# Reading an antibody interface on an Alistipes adhesin domain

The starting design is an antibody Fv that sits against a putative auto-transporter adhesin head GIN domain-containing protein from Alistipes putredinis, shown here as what may be a single domain. Every structure and outcome below is an in silico prediction of binding, not a measurement.

Target sequence: MQNLVKASFIISGGSHAKISATCDTASIECSGGSELTLTGASANANIICSGGSRCYAYDFATETATVDISGGSDLEITVTGSLTGDNSGGSHIRYKGTPSYMNINNTGGSTTAAAE

Starting design: VH: QVQLVQSGAEVKKPGSSVKVSCKASGGTSSDSQVGWVRQAPGQGLEWVGSVYAEYGMANYARKFQGRVTITADKSSNIAYMELTSLRFEDTAVYYCARIGFSPTDSENLWYRKRMDVWGQGTTVTVSS VL: QSALTQPPSASGSPGQSVTISCTGTYNDDGGLDYVSWYQQHAGKVPKLMIFEANKRPSGVPDRFSGSKSGNTASLTVSGLQAEDEADYYCSSLDAIKNRFVFGGGTKLTVL

Predicted complex (target, then binder):
């Protein structure tokens, strides 16, 4: 039986990070104008972006993602199953992976759209 | 225009493994999956699992979890299904299929998927 | 994931219409809303006839139609012809888990 592998990353203070991770569950928090480039894969991802932060994760494939994107932040993500969560404060989500289920609550002028 | 061509029939003993290949030709979307469906003699269609070649992500029916591995070689456009610890009830025709999808509908945020192109099938016979 | 229930058989005379049902017990997928139907002649590979509950792929005659109501999707074959004699399977997608399920199949006999 495979062991459950969880990875957590907190990126803040205008930091620029490049992370490669393959795990069962990824927990990501970007804030304070930080930028994250994320590559790899997970079964589950929980992603919080705030404060004008940017998360570039088209090269990070996940089955299930729960997101909370706010404060003029940008998220790029690849999700093959379920993408759910909140998108507020003029923030933008762009997605790949043809998710079979999606439920994003867009408020405050925010947009969620498939990648061009 | 897309065609799927599968490897030839296999005769296997119980407890052994089989690996069936499925080669796609005629252009496919990078976001398409290759799915696997089996049909035992006189029985209906049964979902086995699928793989996204572009992302290396596989999904398996619960019944086969732990015995099946589905992979894809993106450079050759070949997908594989390997089934281990074979039993007599695994005797079936194994089909690969392209899983097509529709763009997101603004009223429903669901990507809709269906098996729109089928391979010719590979007969696997498990006998002692 | 819940099973999809189909009648095991259906029949009609040439020129008549036959409807095959596909009933699911789901609460969280788009499956019954966007069911697919597959035709399989004896000894042949399955062929997609209807997708997204009521859409026809190019090349499928318009006498094949799909609909849904409540927890039941239906395939209607009108103007029955001898070549319509086949097995018909519905399928659905568990959208949360991204997994397919098939109904048990319906053998359609043209009398």
């Amino acid at each position: 039986m495979q062991n459950l592998v969880k990875a957590s990353f907190i990126i803040s203070g205008g930091s620029h990070a490049k992370i490669s991770a393959t795990c069962d569950t990824a927990s990501i928090e970007c804030s304070g104008g930080s930028e994250l480039t994320l590559t790899g894969a997970s079964a589950n991802a929980n992603i919080i972006c705030s404060g004008g932060s940017r998360c570039y994760a088209y090269d990070f494939a996940t089955e299930t993602a729960t997101v909370d994107i706010s404060g003029g932040s940008d998220l790029e993500i690849t999700v093959t199953g379920s993408l759910t969560g909140d998108n507020s404060g003029g923030s933008h989500i762009r997605y790949k992976g043809t998710p079979s289920y999606m439920n994003i609550n867009n408020t405050g002028g925010s947009t969620t759209a498939a990648a061009e | 225009q897309v065609q799927l061509v599968q490897s030839g029939a296999e005769v296997k003993k119980p407890g052994s493994s089989v690996k069936v290949s499925c080669k796609a030709s005629g252009g496919t979307s990078s976001d398409s999956q290759v799915g696997w469906v089996r049909q035992a003699p006189g029985q209906g269609l049964e979902w086995v699992g699928s793989v996204y070649a572009e992302y290396g992500m596989a999904n398996y029916a619960r019944k086969f979890q732990g015995r099946v591995t589905i992979t894809a070689d993106k450079s050759s456009n070949i997908a594989y299904m390997e089934l281990t610890s074979l039993r007599f009830e695994d005797t079936a025709v194994y089909y690969c299929a392209r899983i097509g999808f529709s763009p997101t509908d603004s009223e429903n945020l669901w990507y809709r998927k269906r098996m729109d192109v089928w391979g010719q099938g590979t007969t696997v016979t498990v006998s002692s | 994931q819940s099973a999809l229930t189909q009648p095991p058989s259906a029949s009609g005379s040439p020129g008549q219409s036959v409807t095959i049902s596909c009933t699911g017990t789901y609460n969280d997928d788009g499956g019954l809303d966007y069911v697919s139907w597959y035709q399989q002649h004896a000894g042949k590979v399955p062929k997609l006839m209807i997708f997204e509950a009521n859409k026809r792929p190019s090349g499928v005659p318009d006498r094949f139609s799909g609909s849904k109501s409540g927890n039941t999707a239906s395939l209607t074959v009108s103007g029955l012809q001898a070549e319509d004699e086949a097995d018909y399977y519905c399928s659905s997608l568990d959208a949360i888990k991204n997994r397919f399920v098939f109904g048990g199949g319906t053998k359609l006999t043209v009398l």

H: and L: mark the antibody's heavy and light chains, each numbered sequentially; residues without a prefix belong to the target.

CDR-H3 lies along the target's Gly97–Ser100 loop and the strand that follows, reaching Tyr101 and Met102. CDR-H2 covers Ala61, Thr62, Glu63, Thr78 and Thr80 and also meets that loop, while CDR-L3 touches Gly81, Ser100 and Tyr101. Each trial is compared with the parent sequence, meaning the best design so far.

## Trial 1: L:p.Leu93Tyr

L:Leu93, in CDR-L3, only grazes Ser100. What happens with a tyrosine here?

The variant is expected to be a much weaker binder, so the parent sequence stays. The model cannot place it with confidence, leaving no contacts to interpret, though the larger ring may not fit.

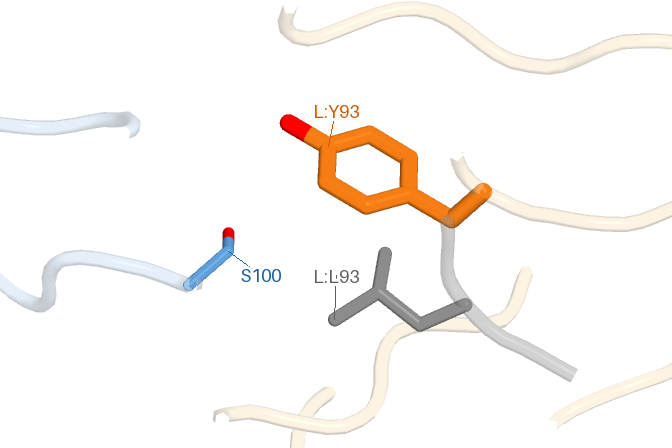
L:p.Leu93Tyr beside Ser100, with the old side chain in gray, the new one in orange and the target in blue. Only one of the repeated predictions is pictured each time, with dashes for its possible hydrogen bonds; the discussion ignores those that don't recur across predictions.

## Trial 2: H:p.Leu109Ile

H:Leu109, in CDR-H3, rests against Met102. Does it matter if its side chain branches closer to the backbone?

A stronger binder is expected, and the mutation is carried forward. H:Ile109 trades the Met102 contact for a hydrogen bond from its backbone to Tyr95. Since the side chain cannot make that bond, its branching probably helps by shaping the loop.

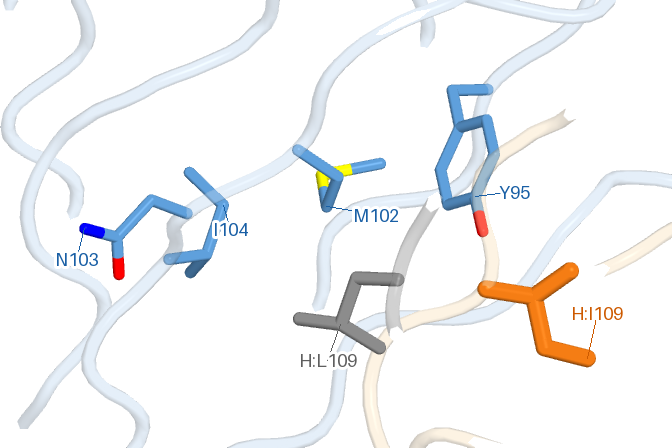
H:p.Leu109Ile with Tyr95, Met102, Asn103 and Ile104.

## Trial 3: L:p.Ile96Asp

In the parent sequence, L:Ile96 of CDR-L3 lies against Ser82 and Tyr101. How does a negative charge fare in its place?

Predicted binding is essentially unchanged, and isoleucine stays. The aspartate makes no lasting contact, and L:Ala95 loses its hydrogen bond to Ser100. However, H:Lys113 and the L:Lys97 backbone now bond to Ser100, and L:Tyr34 leans on it, which may offset the losses.

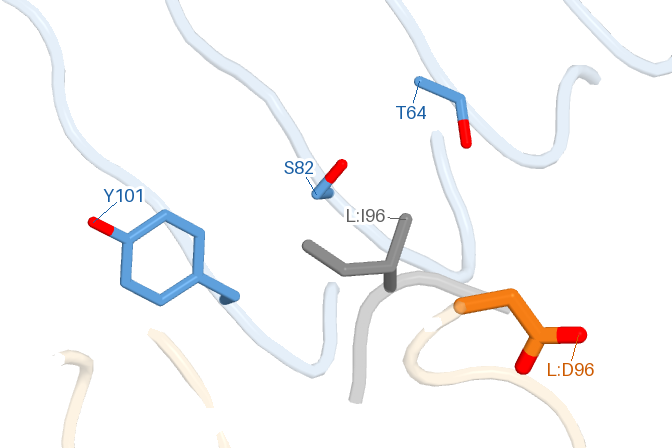
L:p.Ile96Asp with Thr64, Ser82 and Tyr101.

## Trial 4: H:p.Trp110Ser

H:Trp110, in CDR-H3, touches Ser100, Tyr101 and Met102. What follows when it shrinks to serine?

This design is expected to be a stronger binder and becomes the parent sequence. Serine touches the same residues, so the contacts alone do not explain the gain. A small side chain may let the loop settle more comfortably against the strand.

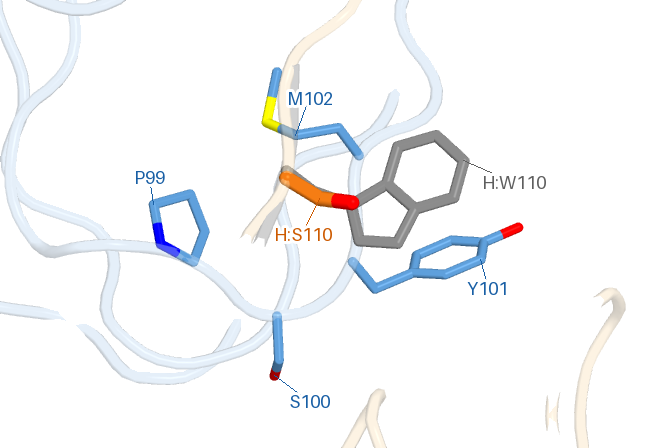
H:p.Trp110Ser with Pro99, Ser100, Tyr101 and Met102.

## Trial 5: H:p.Asn108Arg

H:Asn108, in CDR-H3, packs against Met102 and hydrogen-bonds to Asn106 and the Ile104 backbone. What does a long, positive arginine do here?

The prediction is for a weaker binder, and asparagine remains. Arginine keeps only the Ile104 bond, and H:Ser110 also loses touch with Met102, although L:Asn98 gains a bond to Ser100. The short amide probably matches the spacing along this strand better.

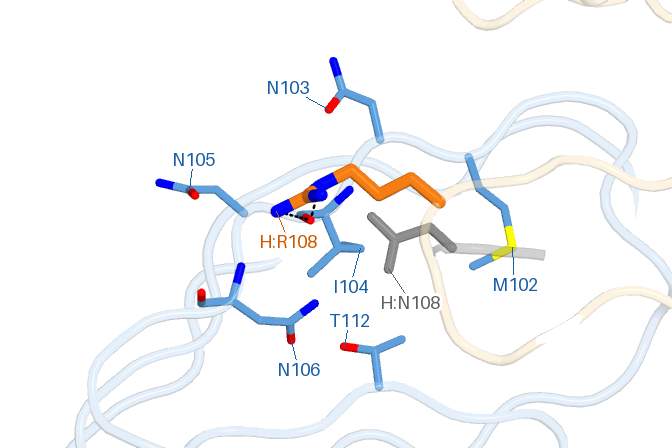
H:p.Asn108Arg with Met102, Asn103, Ile104, Asn105, Asn106 and Thr112.

## Trial 6: H:p.Ser106Gly and L:p.Tyr34Leu

H:Ser106, in CDR-H3, has no persistent target contact, while L:Tyr34, in CDR-L1, hydrogen-bonds to the Ser100 backbone. How do glycine and leucine fare together?

The pair is expected to make a stronger binder, and both mutations are kept. Neither new residue holds a steady contact, and H:Asn108 no longer packs against Met102. The contacts do not account for the improvement, and neither mutation can be credited alone.

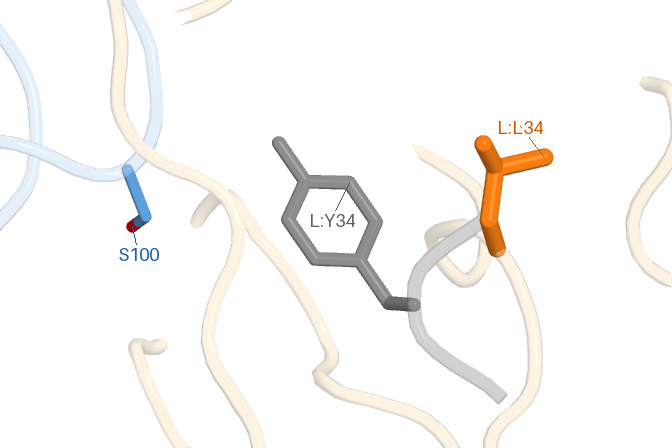
L:p.Tyr34Leu beside Ser100.

## Trial 7: L:p.Asn98Lys

L:Asn98, in CDR-L3, now hydrogen-bonds to the Thr80 backbone. What changes with lysine?

A much weaker binder is expected, so the mutation is dropped. Lysine lies against Gly81 without the Thr80 bond, and L:Ala95 loses its bond to Ser100, though H:Tyr52 gains one to the Thr98 backbone. The longer, charged side chain may unseat CDR-L3.

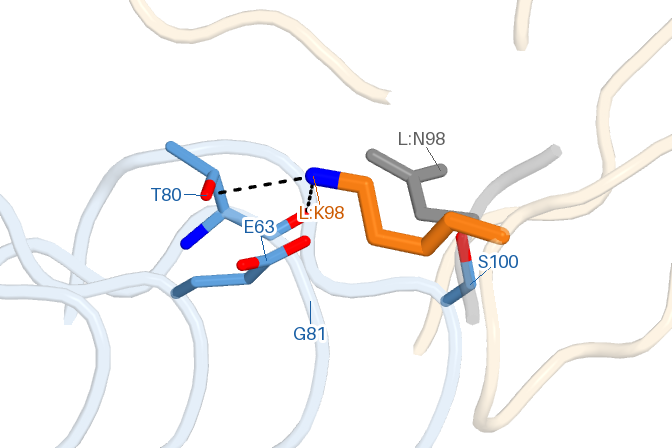
L:p.Asn98Lys with Glu63, Thr80, Gly81 and Ser100.

## Trial 8: H:p.Tyr52Phe and H:p.Tyr55Ala

In CDR-H2, H:Tyr52 rests on Thr80 and hydrogen-bonds to Thr98 and the backbones of Thr80 and Gly97. H:Tyr55 covers Thr78 and Gly97 and also bonds to the Gly97 backbone. What if the first loses its hydroxyl and the second its whole ring?

Together they are expected to give a weaker binder, and neither is kept. Phenylalanine packs against Ala61, Thr78, Thr80 and Gly97, while alanine just brushes Ala61. New contacts from H:Asn108 to Met102 and from H:Lys113 to Thr80 and Ser100 apparently do not compensate for the lost bonds and ring.

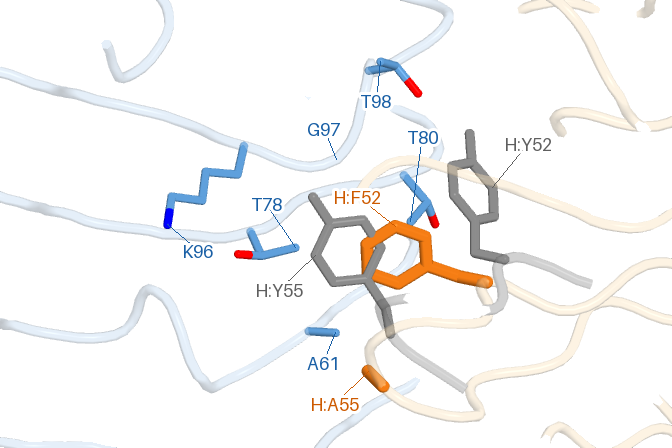
H:p.Tyr52Phe and H:p.Tyr55Ala with Ala61, Thr78, Thr80, Lys96, Gly97 and Thr98.

## Trial 9: H:p.Asn59Lys and H:p.Tyr111Leu

H:Asn59, in CDR-H2, hydrogen-bonds to Glu63. H:Tyr111, in CDR-H3, lies over Thr98 and Pro99 and forms a backbone-to-backbone hydrogen bond with Pro99. How do lysine and leucine compare?

This variant is expected to be a far weaker binder, leaving the parent sequence in place. Lysine forms a salt bridge with Glu63, and leucine still covers Thr98 and Pro99, but the Pro99 bond disappears. H:Ile109 and H:Ser110 also lose their contacts, while H:Tyr52 and H:Lys113 gain bonds to Thr98 and Ser100, respectively. CDR-H3 seems to slip, though either mutation could be responsible.

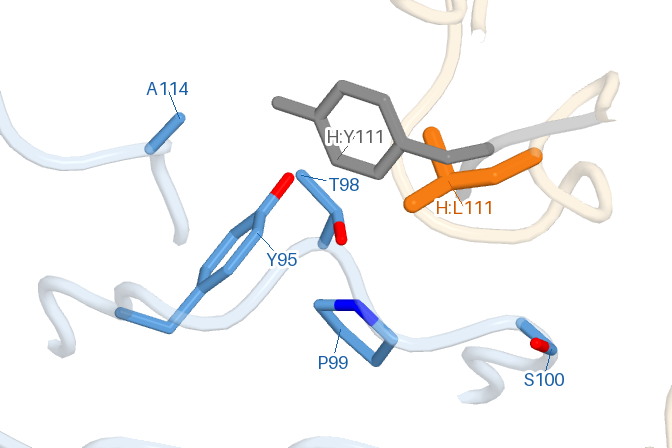
H:p.Tyr111Leu with Tyr95, Thr98, Pro99, Ser100 and Ala114.

## Trial 10: H:p.Ile109Leu and H:p.Ser110Leu

The H:Ile109 backbone bonds to Tyr95, and H:Ser110 sits against Tyr101 and Met102. What happens with leucine at both positions?

Predicted binding falls sharply, and both mutations are discarded. H:Leu109 only skims Tyr101, and H:Leu110 meets Ser100 instead of the strand. The bonds from H:Tyr52 to Gly97 and L:Ala95 to Ser100 also go, though H:Tyr52 gains one to the Thr98 backbone. The result fits the earlier preferences for isoleucine and a small neighbor, without separating them.

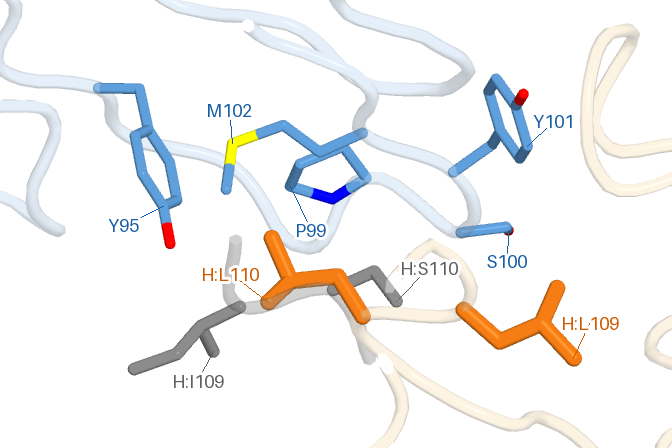
H:p.Ile109Leu and H:p.Ser110Leu with Tyr95, Pro99, Ser100, Tyr101 and Met102.

## Trial 11: L:p.Leu93Tyr

L:Leu93 still scarcely reaches Ser100, but the parent sequence has changed since trial 1. How does tyrosine fare in this setting?

Again a much weaker binder is expected, and leucine stays. Tyrosine packs against Ser100 and H:Asn108 picks up Asn103, but L:Ile96 leaves Tyr101 and H:Tyr52 loses its Gly97 bond. The ring probably crowds neighboring loops, so even a residue with little target contact can matter.

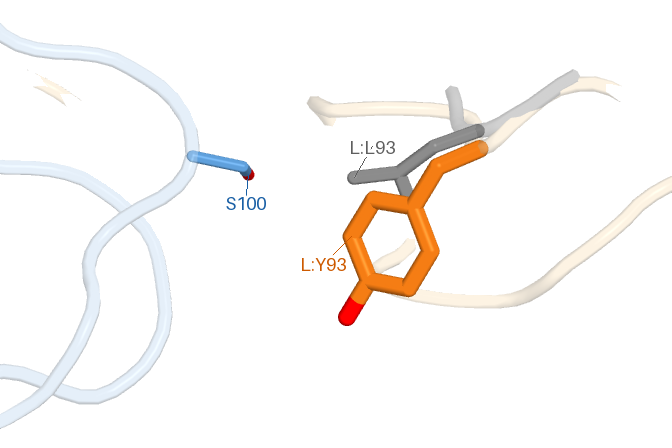
L:p.Leu93Tyr next to Ser100.

## Trial 12: L:p.Ala95Gly

L:Ala95, in CDR-L3, touches Ser100 and bonds to it through its own backbone. What does removing the methyl group do?

The variant is expected to be neither a stronger nor a weaker binder, and alanine is retained. Glycine makes only glancing contact with Gly81, Ser100 and Tyr101, suggesting that alanine's hold on Ser100 contributes little by itself.

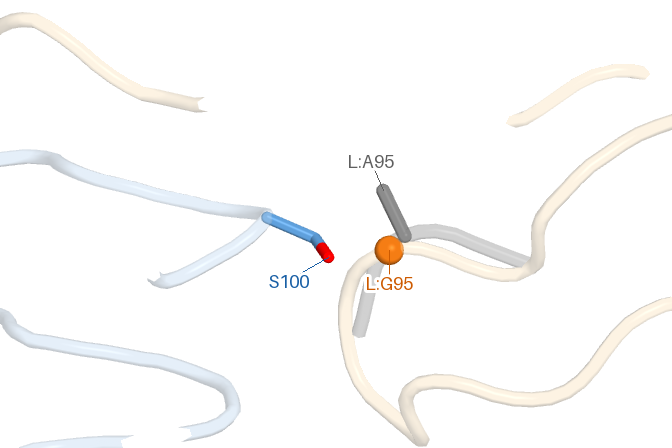
L:p.Ala95Gly beside Ser100.

## Trial 13: H:p.Tyr111Arg

H:Tyr111 covers Thr98 and Pro99, with its backbone bonded to that of Pro99. How does arginine compare?

The model expects a far weaker binder, so tyrosine stays. No reliable binding arrangement emerges. Aromatic rings often pack well against proline, and a flexible, charged side chain may be a poor substitute. This is consistent with trial 9, which also removed the ring.

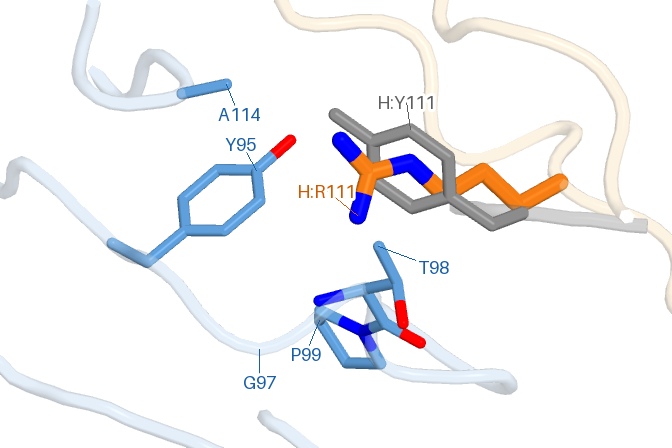
H:p.Tyr111Arg with Tyr95, Gly97, Thr98, Pro99 and Ala114.

## Trial 14: H:p.Tyr52Phe

H:Tyr52 packs against Thr80 and bonds to Thr80, Gly97 and Thr98. What happens when only its hydroxyl is removed?

Binding is expected to stay about level, and the parent sequence stands. Phenylalanine keeps the Thr80 packing without the hydrogen bonds, so those bonds appear dispensable. This points to H:p.Tyr55Ala, alone or in combination, as the source of the decline in trial 8.

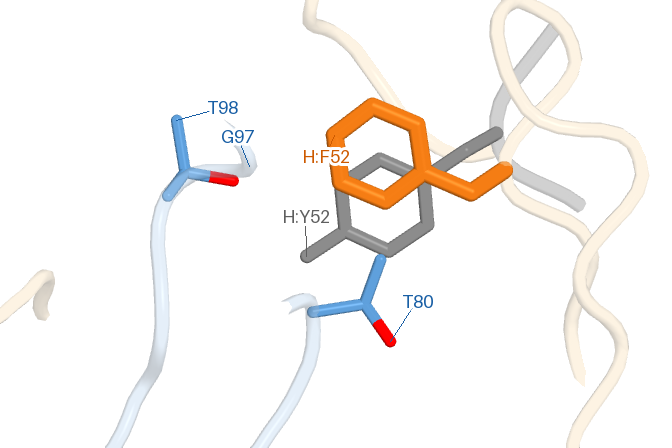
H:p.Tyr52Phe with Thr80, Gly97 and Thr98.

## Trial 15: H:p.Ile109Asp

H:Ile109 bonds to Tyr95 through its backbone, which aspartate shares. What does that substitution do?

It is expected to produce a much weaker binder and is not kept. The Tyr95 bond disappears, and aspartate hardly reaches Met102. Like leucine, it lacks branching next to the backbone, which may be what positions the loop; its charge could add a further cost.

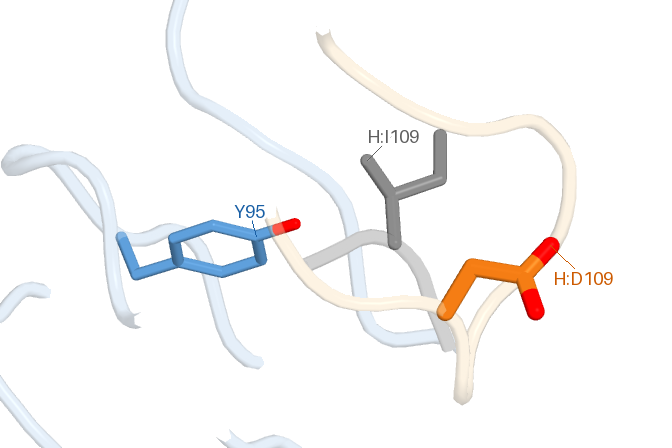
H:p.Ile109Asp beside Tyr95.

## What this target wants from a binder

The best design comes from trial 6 and carries H:p.Ser106Gly, H:p.Leu109Ile, H:p.Trp110Ser and L:p.Tyr34Leu. It is expected to be a much stronger binder than the starting design, and its interface is modelled with confidence.

Final design: VH: QVQLVQSGAEVKKPGSSVKVSCKASGGTSSDSQVGWVRQAPGQGLEWVGSVYAEYGMANYARKFQGRVTITADKSSNIAYMELTSLRFEDTAVYYCARIGFSPTDGENISYRKRMDVWGQGTTVTVSS VL: QSALTQPPSASGSPGQSVTISCTGTYNDDGGLDLVSWYQQHAGKVPKLMIFEANKRPSGVPDRFSGSKSGNTASLTVSGLQAEDEADYYCSSLDAIKNRFVFGGGTKLTVL

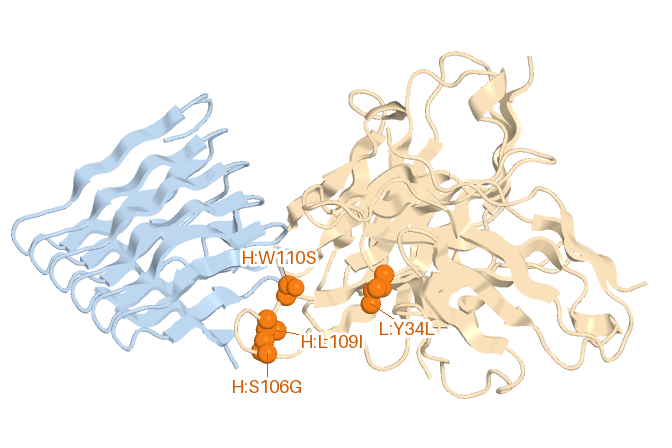
The whole final complex, with the target in pale blue, the binder in pale orange and the side chains that differ from the start as orange spheres.

The predictions favor a CDR-H3 fitted closely to the target's Tyr95–Ile104 stretch. That means a short amide at H:108 bonding to Ile104, isoleucine at H:109 with its backbone bonded to Tyr95, a small serine at H:110 against Tyr101 and Met102, and tyrosine at H:111 over Thr98 and Pro99. H:Asp31, H:Phe101 and H:Lys113 also surround Thr98, but were not varied.

On either side, the predictions favor asparagine at L:98 for the Thr80 backbone and probably tyrosine at H:55 over Thr78 and Gly97. Either tyrosine or phenylalanine serves at H:52, and L:95 and L:96 tolerate the changes tried. H:Gly106 and L:Leu34 are supported only as a pair.

The predictions disfavor tyrosine at L:93, tryptophan at H:110, leucine or aspartate at H:109, and long positive side chains at H:108, H:111 and L:98. Overall, they favor side chains that let the loops lie closely along the target over added bulk or charge.